The target is Putative F-box/LRR-repeat protein 23, from malvids.

Target sequence: MIISDEGLSEAASKLPFLEELEISICPISKHAVETIGRSCPLLRSFKFNLQRCKGYVCDDEAVAIAQTMPELRHLQLLGNGLTNEGLQAILDGCHHLEYLDLRQCFSVRLVGNLERRCVERMKNLRHPCDPPHDYEFSAEDLDFWFYPSD

Starting minibinder sequence: KKKKKKKKYFLIKMIAKMTKKEAEEVIKELLKLAKKSKKGAEYSVDFKQSPDKNSNKPKFHFVFRFKQ

Co-folded model of the target and the binder:
Amino acid sequence: MIISDEGLSEAASKLPFLEELEISICPISKHAVETIGRSCPLLRSFKFNLQRCKGYVCDDEAVAIAQTMPELRHLQLLGNGLTNEGLQAILDGCHHLEYLDLRQCFSVRLVGNLERRCVERMKNLRHPCDPPHDYEFSAEDLDFWFYPSD
Amino acid sequence: KKKKKKKKYFLIKMIAKMTKKEAEEVIKELLKLAKKSKKGAEYSVDFKQSPDKNSNKPKFHFVFRFKQ
């Protein structure tokens, strides 16, 4: 475990002026997400990108975001294990959200009322099945996504 | 360079309008994170200041990469 929940939580508590935060390939807990949200009230953009396994289901981080980051405008949850329930929590809690990226969220089925709600509210929406080719990782990070097992 | 070897990066990017003193605090906190992480791992911290002539709080961009 390279970066701990405790270390990141301590850092966030000392950086209340943060406006944008991206954490990629670092699976922090819901408690760290909660601390970030409570510690950084100016946060408007949060990118929390993971490399989920299919079948992994967890709404904890989504609920933490919904409860502690109501002023978010931009949210990226690439490869997150959230479900439709976690997504509904985010939409209910983050009223100002205008950019939402759900690529590789394999447990989200963006259909029906939930899809309509997202399309009507978001200026930019990436669906769970949208290709990840414009992901902001470097070319080396993109290779990780496309690399078969050695 | 692709397809030779898997590389894993843990990435933290932090962006805010801040004073130079606040930016120094970000650097201190990122260095603390590096010290609390696995010994022997390589890391880099990159930062830049974005121009803003209408504010005494320039926008700072920090990129912390941690490589196994």
């Amino acid at each position: 475990m390279i970066i701990s929940d405790e270390g990141l939580s301590e850092a966030a508590s000392k950086l209340p002026f943060l406006e944008e935060l991206e954490i990629s390939i670092c699976p922090i807990s819901k408690h760290a997400v909660e601390t970030i949200g409570r510690s950084c009230p100016l946060l408007r953009s949060f990118k929390f990108n993971l490399q989920r396994c299919k079948g992994y289901v967890c709404d904890d981080e989504a609920v933490a975001i919904a409860q502690t980051m109501p002023e978010l405008r931009h949210l990226q949850l690439l490869g997150n294990g959230l479900t439709n329930e976690g997504l509904q929590a985010i939409l209910d809690g983050c009223h100002h959200l205008e950019y939402l990226d759900l690529r590789q969220c394999f447990s989200v089925r963006l259909v029906g009322n939930l899809e309509r709600r997202c399309v009507e509210r978001m200026k930019n929406l990436r669906h769970p099945c949208d290709p990840p080719h414009d992901y902001e990782f470097s070319a080396e990070d993109l290779d990780f996504w496309f690399y078969p097992s050695d | 360079k692709k397809k030779k070897k898997k590389k894993k990066y843990f990435l933290i990017k932090m962006i805010a309008k801040m004073t130079k003193k606040e930016a120094e605090e970000v650097i201190k906190e990122l260095l603390k994170l590096a010290k609390k992480s696995k010994k022997g791992a390589e890391y880099s911290v990159d930062f830049k200041q974005s121009p803003d002539k209408n504010s005494n709080k320039p926008k700072f961009h920090f990129v912390f990469r941690f490589k196994q």

All structures and binding outcomes described here are computed predictions, not measurements.

The first step changes binder glutamate 22 to alanine. The glutamate sits in the binder's first helix and rests against target Phe17. Predicted affinity decreases sharply. The variant cannot be placed reliably on the target, so its contacts are unknown, but alanine may be too short to cover the aromatic ring.

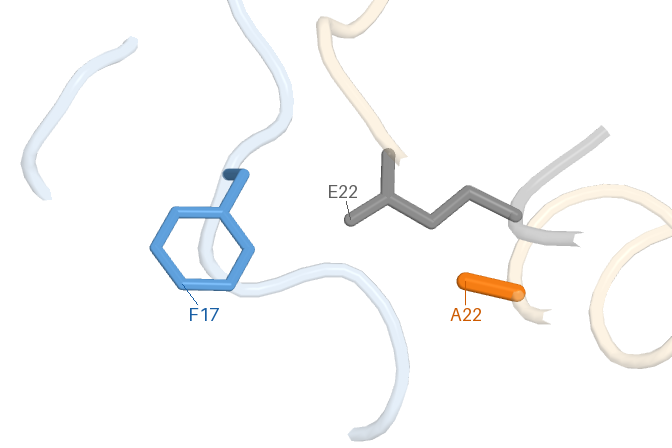
Binder glutamate 22 to alanine beside target Phe17, with the old side chain gray, the new one orange and target residues blue, as in all close-ups. The close-ups each come from a single predicted structure, whose polar contacts are dashed; the description keeps to bonds found in a majority of the models.

Again from the starting design, lysine 1 goes to methionine and glutamate 22 to leucine. Binder Lys1 is a loop residue with no steady partner, while Glu22 touches target Phe17. Computed binding goes down, and no dependable binding geometry emerges. Leucine usually suits an aromatic neighbor, so hydrophobicity alone seems insufficient here, though the methionine may share the blame.

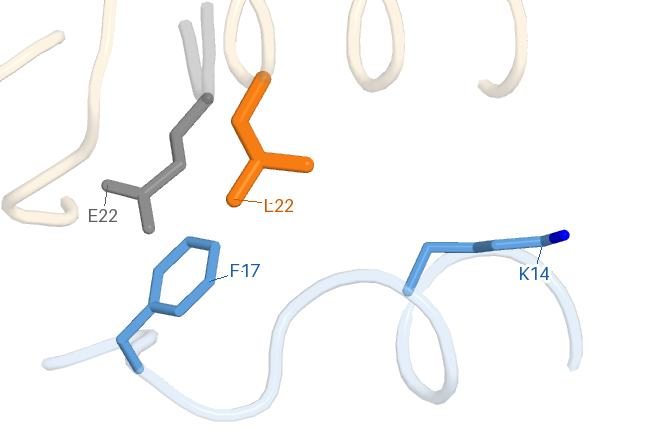
Binder glutamate 22 to leucine, with target Lys14 and Phe17.

Two substitutions follow in the binder's first strand: lysine 13 to arginine and alanine 16 to glutamine. Lys13 meets the target's own Glu22 through backbone hydrogen bonding, packing and a salt bridge, and Ala16 lies against target Phe17 and Leu18. The pair comes out far behind in the prediction, with no trustworthy placement. Arginine keeps the charge, which makes the larger, polar glutamine among hydrophobic neighbors the likelier cause.

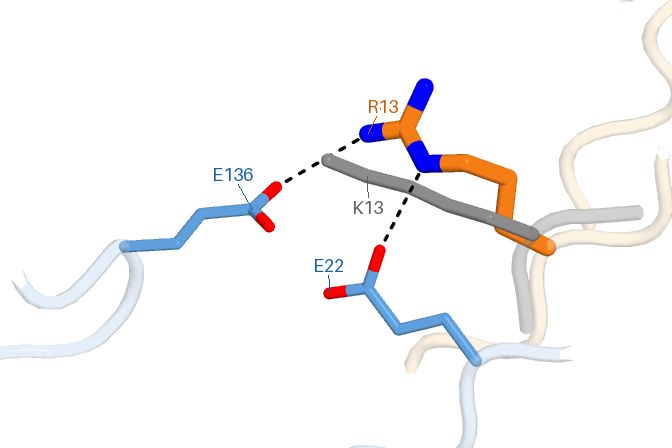
Binder lysine 13 to arginine, with target Glu22 and Glu136.

The next step takes lysine 5 to arginine and glutamate 22 to arginine. Binder Lys5 only grazes target Tyr147, and binder Glu22 leans on target Phe17. Predicted affinity decreases, and the complex is too uncertain to read. Reversing the charge on the helix may be unfavorable, although the two substitutions are not separated.

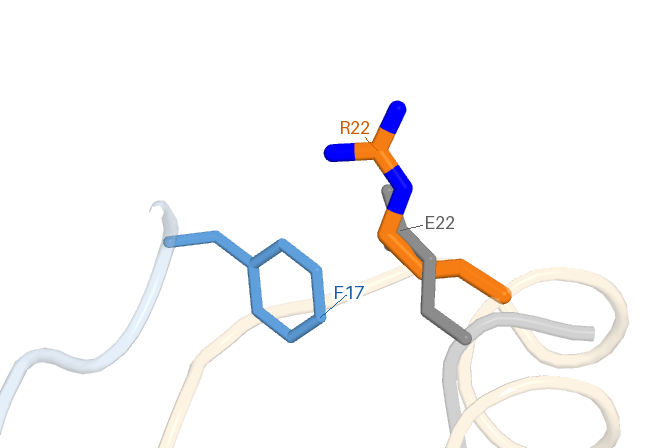
Binder glutamate 22 to arginine, with target Phe17.

Still on the starting design, lysine 13 to arginine is combined with lysine 38 to glutamate. Lys13 pairs with target Glu22 by backbone and charge, while loop residue Lys38 brushes target Ile2. Computed binding goes up, making this the best design so far. Arg13 keeps the lysine's interactions and Glu38 still only brushes Ile2, so the contacts do not explain the gain. Arginine is evidently tolerated, which adds to the suspicion that Gln16 caused the earlier loss.

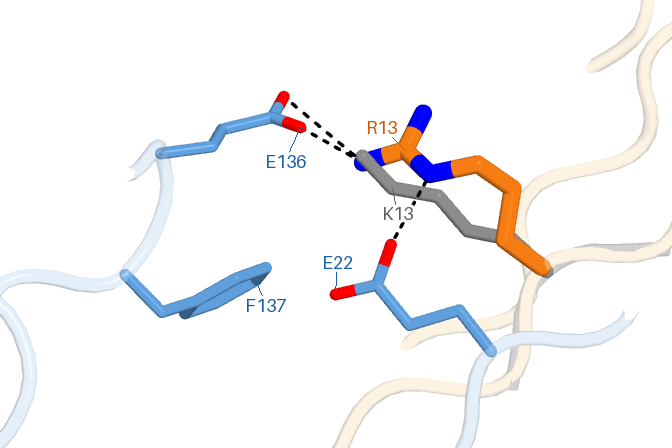
Binder lysine 13 to arginine, with target Glu22, Glu136 and Phe137.

On this new background, arginine 13 goes to tyrosine and lysine 36 to asparagine. Both old residues form salt bridges, Arg13 with target Glu22 and helix residue Lys36 with target Glu10. Predicted affinity decreases greatly, and the binder finds no reliable position. Neither replacement is positively charged, so losing one or both bridges is a plausible reason.

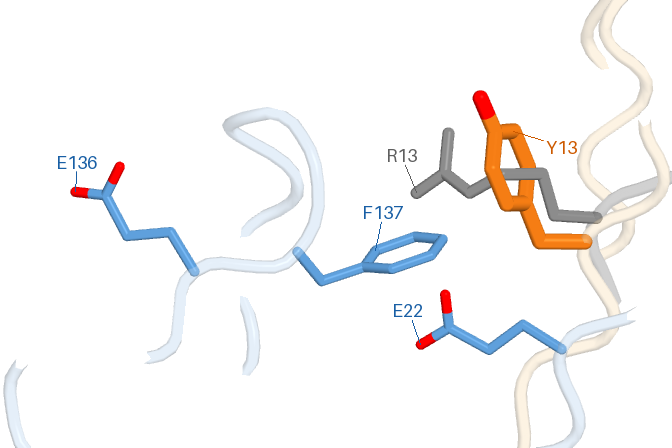
Binder arginine 13 to tyrosine, with target Glu22, Glu136 and Phe137.

Lysine 8 to arginine comes next, together with glutamate 22 to isoleucine. Binder Lys8 has no lasting target contact, and binder Glu22 lies against target Phe17. The variant falls far behind in the prediction, without a credible bound arrangement. Small, hydrophobic and positive replacements of this glutamate have all accompanied losses, suggesting that its charge or its role in the helix matters beyond simple packing.

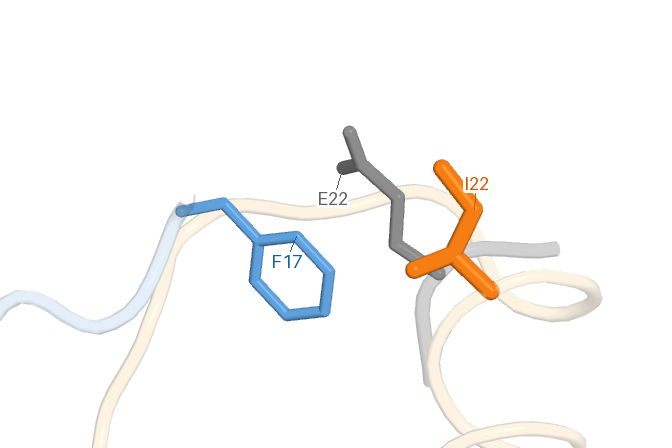
Binder glutamate 22 to isoleucine, with the variant laid onto the earlier design's pose beside target Phe17.

In the first strand, phenylalanine 10 goes to aspartate and alanine 16 to asparagine. Phe10 touches target Ile2, Ile25 and Cys26, and Ala16 now touches target Phe17, Leu18 and Glu19. Computed binding goes down steeply, leaving the new contacts undetermined. Both substitutions put polar groups into largely hydrophobic surroundings, where shedding water is probably costly.

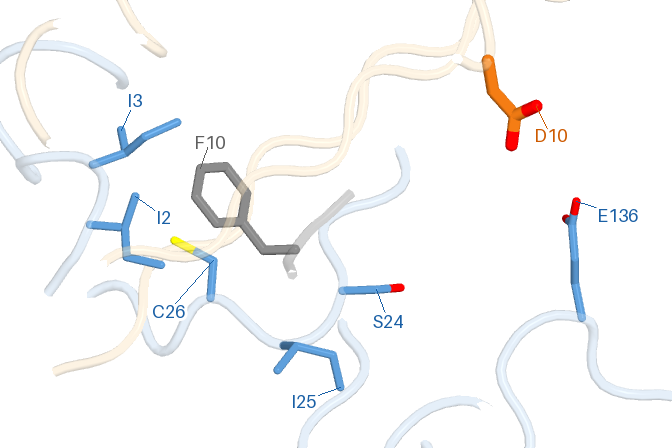
Binder phenylalanine 10 to aspartate, with the variant laid onto the earlier design's pose near target Ile2, Ile25 and Cys26.

This step returns arginine 13 to lysine and changes isoleucine 15 to valine. Arg13 pairs with target Glu22, while Ile15 makes backbone hydrogen bonds with target Glu19 and Glu20 and rests against the latter. Predicted affinity is essentially unchanged, and neither substitution is kept. Those contacts persist, and Lys13 adds a salt bridge to target Glu136. Binder Tyr9 gains target Leu142, while binder Glu29 loses target Ala11. The conservative replacements appear to preserve what the strand needs.

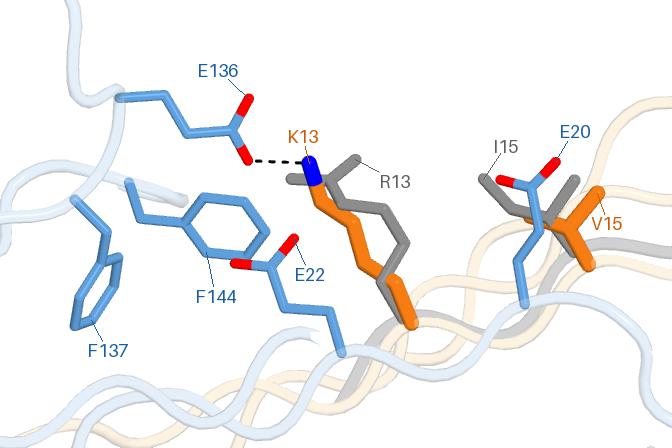
Binder arginine 13 to lysine and isoleucine 15 to valine, with target residues including Glu20, Glu22 and Glu136.

Isoleucine 15 to histidine is then paired with glutamine 68 to valine. Ile15 runs alongside target Glu19 and Glu20, and the terminal Gln68 touches target Ile2. The design comes out far behind in the prediction. His15 retains the strand contacts, but the binder shifts and Val68 has no steady partner. The lost terminal contact or histidine's weaker preference for strands could be responsible.

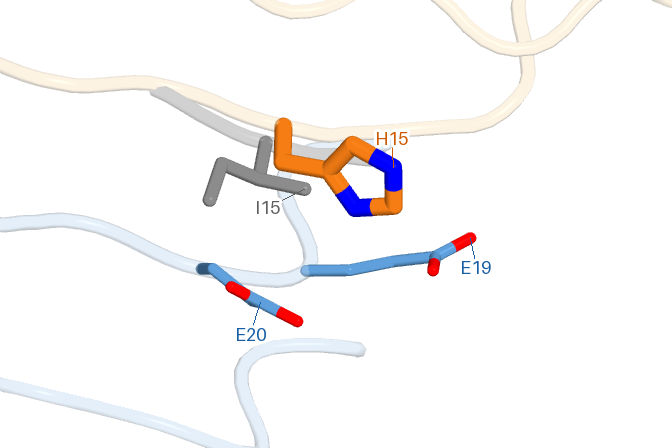
Binder isoleucine 15 to histidine, with target Glu19 and Glu20.

A single substitution, lysine 5 to proline, alters a loop residue that has no stable target contact at this stage. Predicted affinity increases, and Pro5 joins Arg13 and Glu38 in the best design so far. The binder repositions, yet proline makes no steady contact either. Direct contacts offer no explanation, though proline may usefully restrict the flexible, lysine-rich tail.

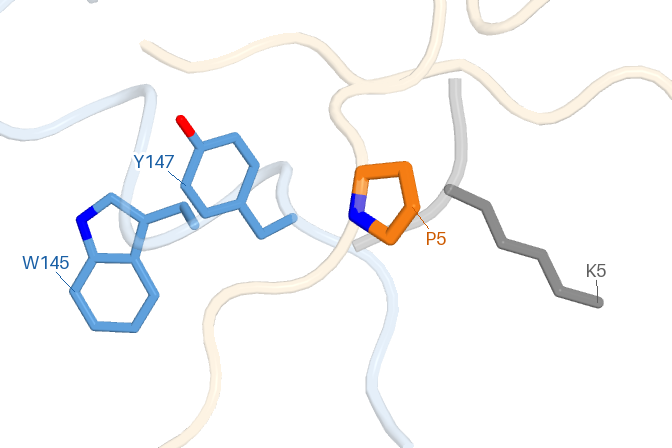
Binder lysine 5 to proline, with target Trp145 and Tyr147.

Three strand positions change together: leucine 11 to phenylalanine, methionine 14 to leucine and alanine 16 to methionine. Leu11 touches target Glu22 and pairs with the backbone of target Ser24. Met14 sits among target Leu15, Leu18 and Leu21, and Ala16 against target Phe17, Leu18 and Glu19. Computed binding goes down by a wide margin. Phe11 adds packing against Ser24, and Leu14 loses Leu15, which Met16 now reaches. The binder moves and gains contact with target Ile3, but its Lys17 loses a backbone hydrogen bond to Glu19 and its Met18 leaves Phe17. Added bulk may be prying up this end of the strand.

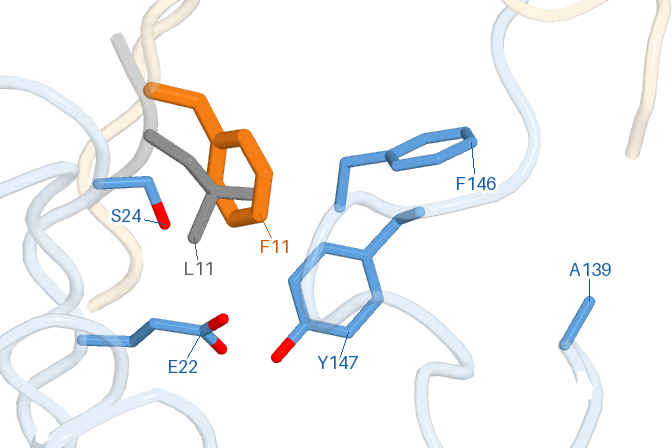
Binder leucine 11 to phenylalanine, with target residues including Glu22, Ser24 and Phe146.

In the helix, glutamate 29 goes to aspartate. Glu29 contacts target Ala11, Lys14 and Leu15 and forms a salt bridge with Lys14. Predicted affinity decreases sharply. Asp29 scarcely reaches Lys14, and the binder settles differently: its Ile12 and Leu33 gain contacts, while its Ala16 and Lys17 lose interactions with target Glu19 and its Glu22 leaves target Phe17. Since the charge is unchanged, side-chain reach probably matters, along with aspartate's poorer fit in helices.

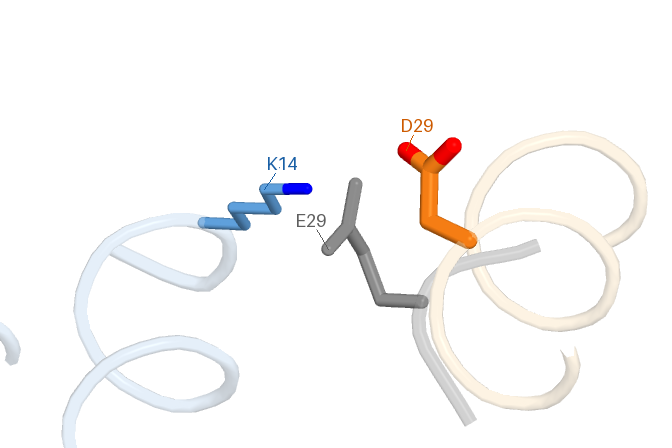
Binder glutamate 29 to aspartate, with the old binder laid onto the new pose beside target Lys14.

The following step combines lysine 4 to arginine, phenylalanine 10 to serine and isoleucine 15 to valine. Lys4 currently has no steady partner, Phe10 covers target Ile2, Ile25 and Cys26, and Ile15 pairs with target Glu19 and Glu20. The variant comes out ahead in the prediction, and all three are carried forward. Arg4 meets target Tyr147, Ser10 hydrogen-bonds to the Ile25 backbone, and Val15 keeps the pairing. As the binder shifts, its Leu33 reaches target Ile3, its Phe66 reaches Cys26, and its Gln68 trades Ile2 for a hydrogen bond to the Ile25 backbone. A small, neutral serine may allow closer seating, but its contribution is not isolated.

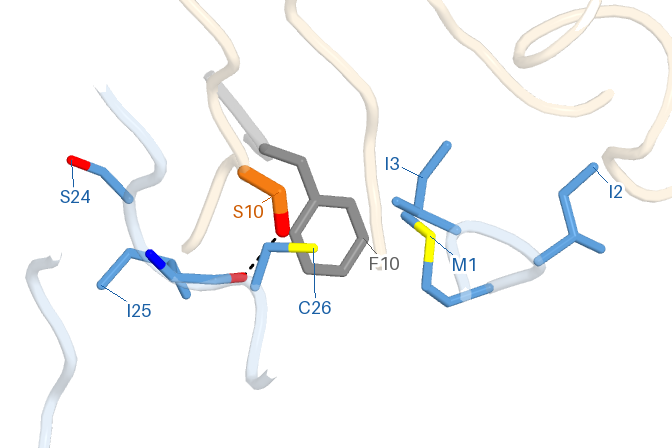
Binder phenylalanine 10 to serine, with target residues including Ile2, Ile25 and Cys26.

From there, lysine 17 goes to threonine and phenylalanine 66 to isoleucine. Lys17 touches target Glu19 and makes a backbone hydrogen bond to it, while Phe66, in the third strand, contacts target Met1, Ile3 and Cys26. Computed binding goes up, and both enter the best design so far. Thr17 keeps the backbone bond and adds a side-chain hydrogen bond to Glu19. Ile66 retains only Ile3, where a shift brings in binder Ile12 in place of Leu33. The hydrogen bond, the repacking or both may help.

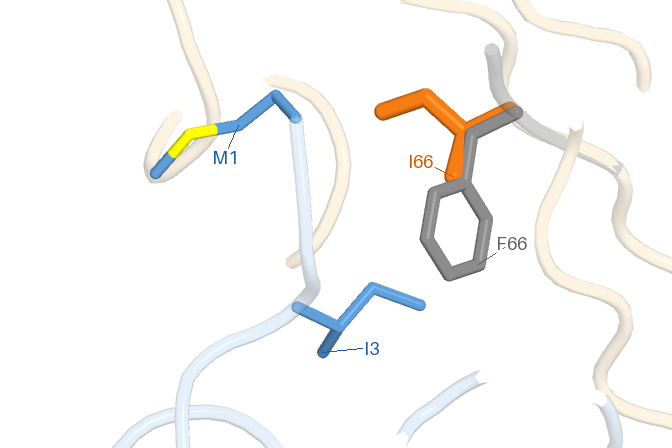
Binder phenylalanine 66 to isoleucine, with the old binder laid onto the new pose beside target Met1 and Ile3.

Next come lysine 6 to asparagine and serine 10 to tyrosine. Lys6 lies against target Phe144, and Ser10 bonds to the backbone of target Ile25. Predicted affinity decreases. Asn6 holds no steady contact, and Tyr10 exchanges the hydrogen bond for packing against target Ile2, Ile25 and Cys26. The binder moves, and its Lys59 loses a salt bridge to target Glu20. The ring's packing apparently does not repay these losses.

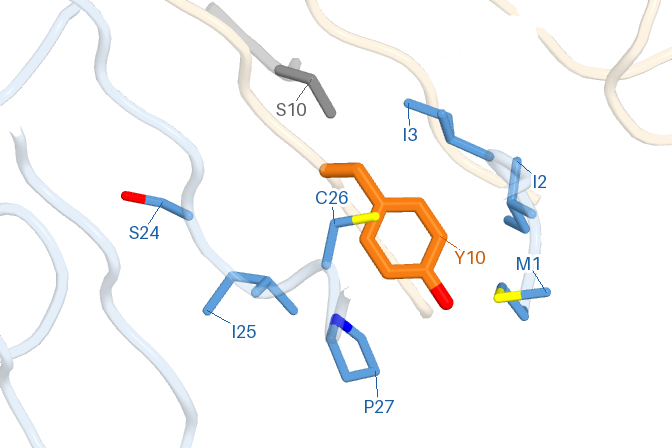
Binder serine 10 to tyrosine, with target residues including Ile2, Ile25 and Cys26.

Another step takes lysine 6 to arginine, lysine 32 to histidine and glutamate 38 to alanine. Lys6 touches target Phe144, Lys32 sits near the like-charged target Lys14, and Glu38 now rests on target Met1. Computed binding goes down heavily. Arg6 and His32 lack stable partners, and Ala38 only skims Met1. The shifted binder gains contacts with target Ile3 and Phe146, but its Ala16, Glu22 and Glu25 lose target Glu19, Phe17 and Leu15, respectively. Any relief of charge repulsion seems to be outweighed by lost packing.

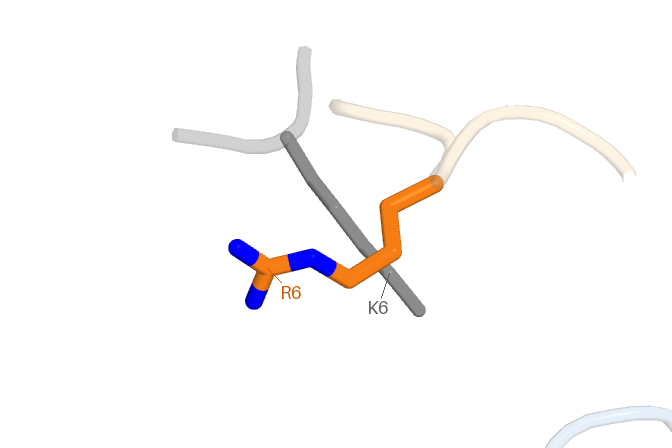
Binder lysine 6 to arginine, with the old binder laid onto the new pose and no target residue close enough to draw.

Serine 10 to tyrosine is now combined with leucine 11 to methionine and threonine 17 to isoleucine. Ser10 bonds to target Ile25, Leu11 meets target Glu22 and Ser24, and Thr17 bonds to target Glu19. This design comes out behind in the prediction. Tyr10 again covers target Ile2, Ile25 and Cys26, Met11 adds packing against target Ser24 and Phe137, and Ile17 touches Glu19 but keeps only the backbone hydrogen bond. Binder Lys59 loses its salt bridge in both tyrosine variants, hinting that bulk at position 10 costs polar contacts elsewhere.

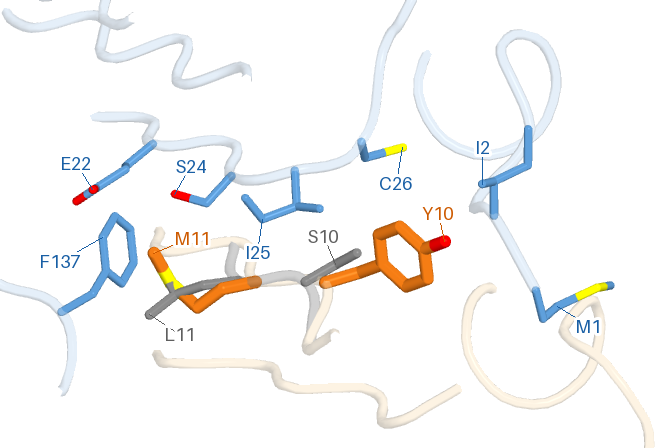
Binder serine 10 to tyrosine and leucine 11 to methionine, with target residues including Ser24, Ile25, Cys26 and Phe137.

The best design overall carries Arg4, Pro5, Ser10, Arg13, Val15, Thr17, Glu38 and Ile66. It comes out far ahead of the starting design in the prediction, and its interface is modelled with confidence.

Final sequence: KKKRPKKKYSLIRMVATMTKKEAEEVIKELLKLAKKSEKGAEYSVDFKQSPDKNSNKPKFHFVFRIKQ

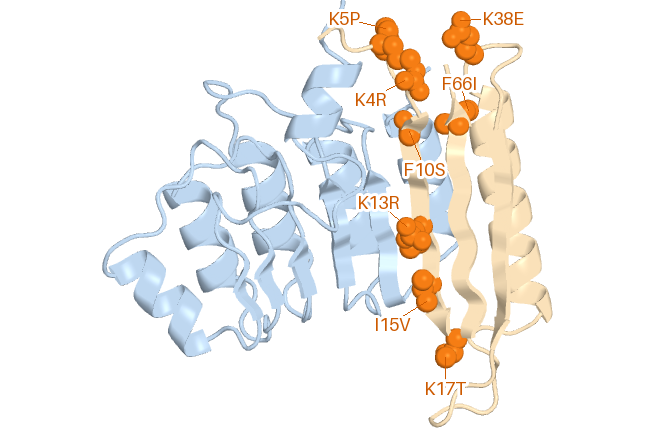
The whole final complex, with the target pale blue, the binder pale orange and side chains that differ from the start as orange spheres.

The predictions favor a binder whose first strand, around positions 10 to 17, hydrogen-bonds along the target from Glu19 to Ile25. Along that strand they favor a positive side chain at 13 for target Glu22, valine or isoleucine at 15, and Met14 and a small Ala16 against the hydrophobic patch of target Leu15, Phe17, Leu18 and Leu21. Small hydroxyl side chains at 10 and 17 supply hydrogen bonds at the ends, though each arrives with other substitutions.

On the binder's helix, the predictions favor glutamate at 22 beside target Phe17 and at 29 beside target Lys14, both supported by single substitutions, and probably lysine at 36 for target Glu10. Hydrophobic binder residues at 12, 64 and 66 gather around target Ile3, and proline at 5 helps without steady contact. The predictions disfavor replacing binder Glu22 or shortening Glu29. Less certainly, since these changes come in combinations, they also disfavor enlarging Ala16, removing the positive charges at 13 and 36, and placing aspartate or tyrosine at 10.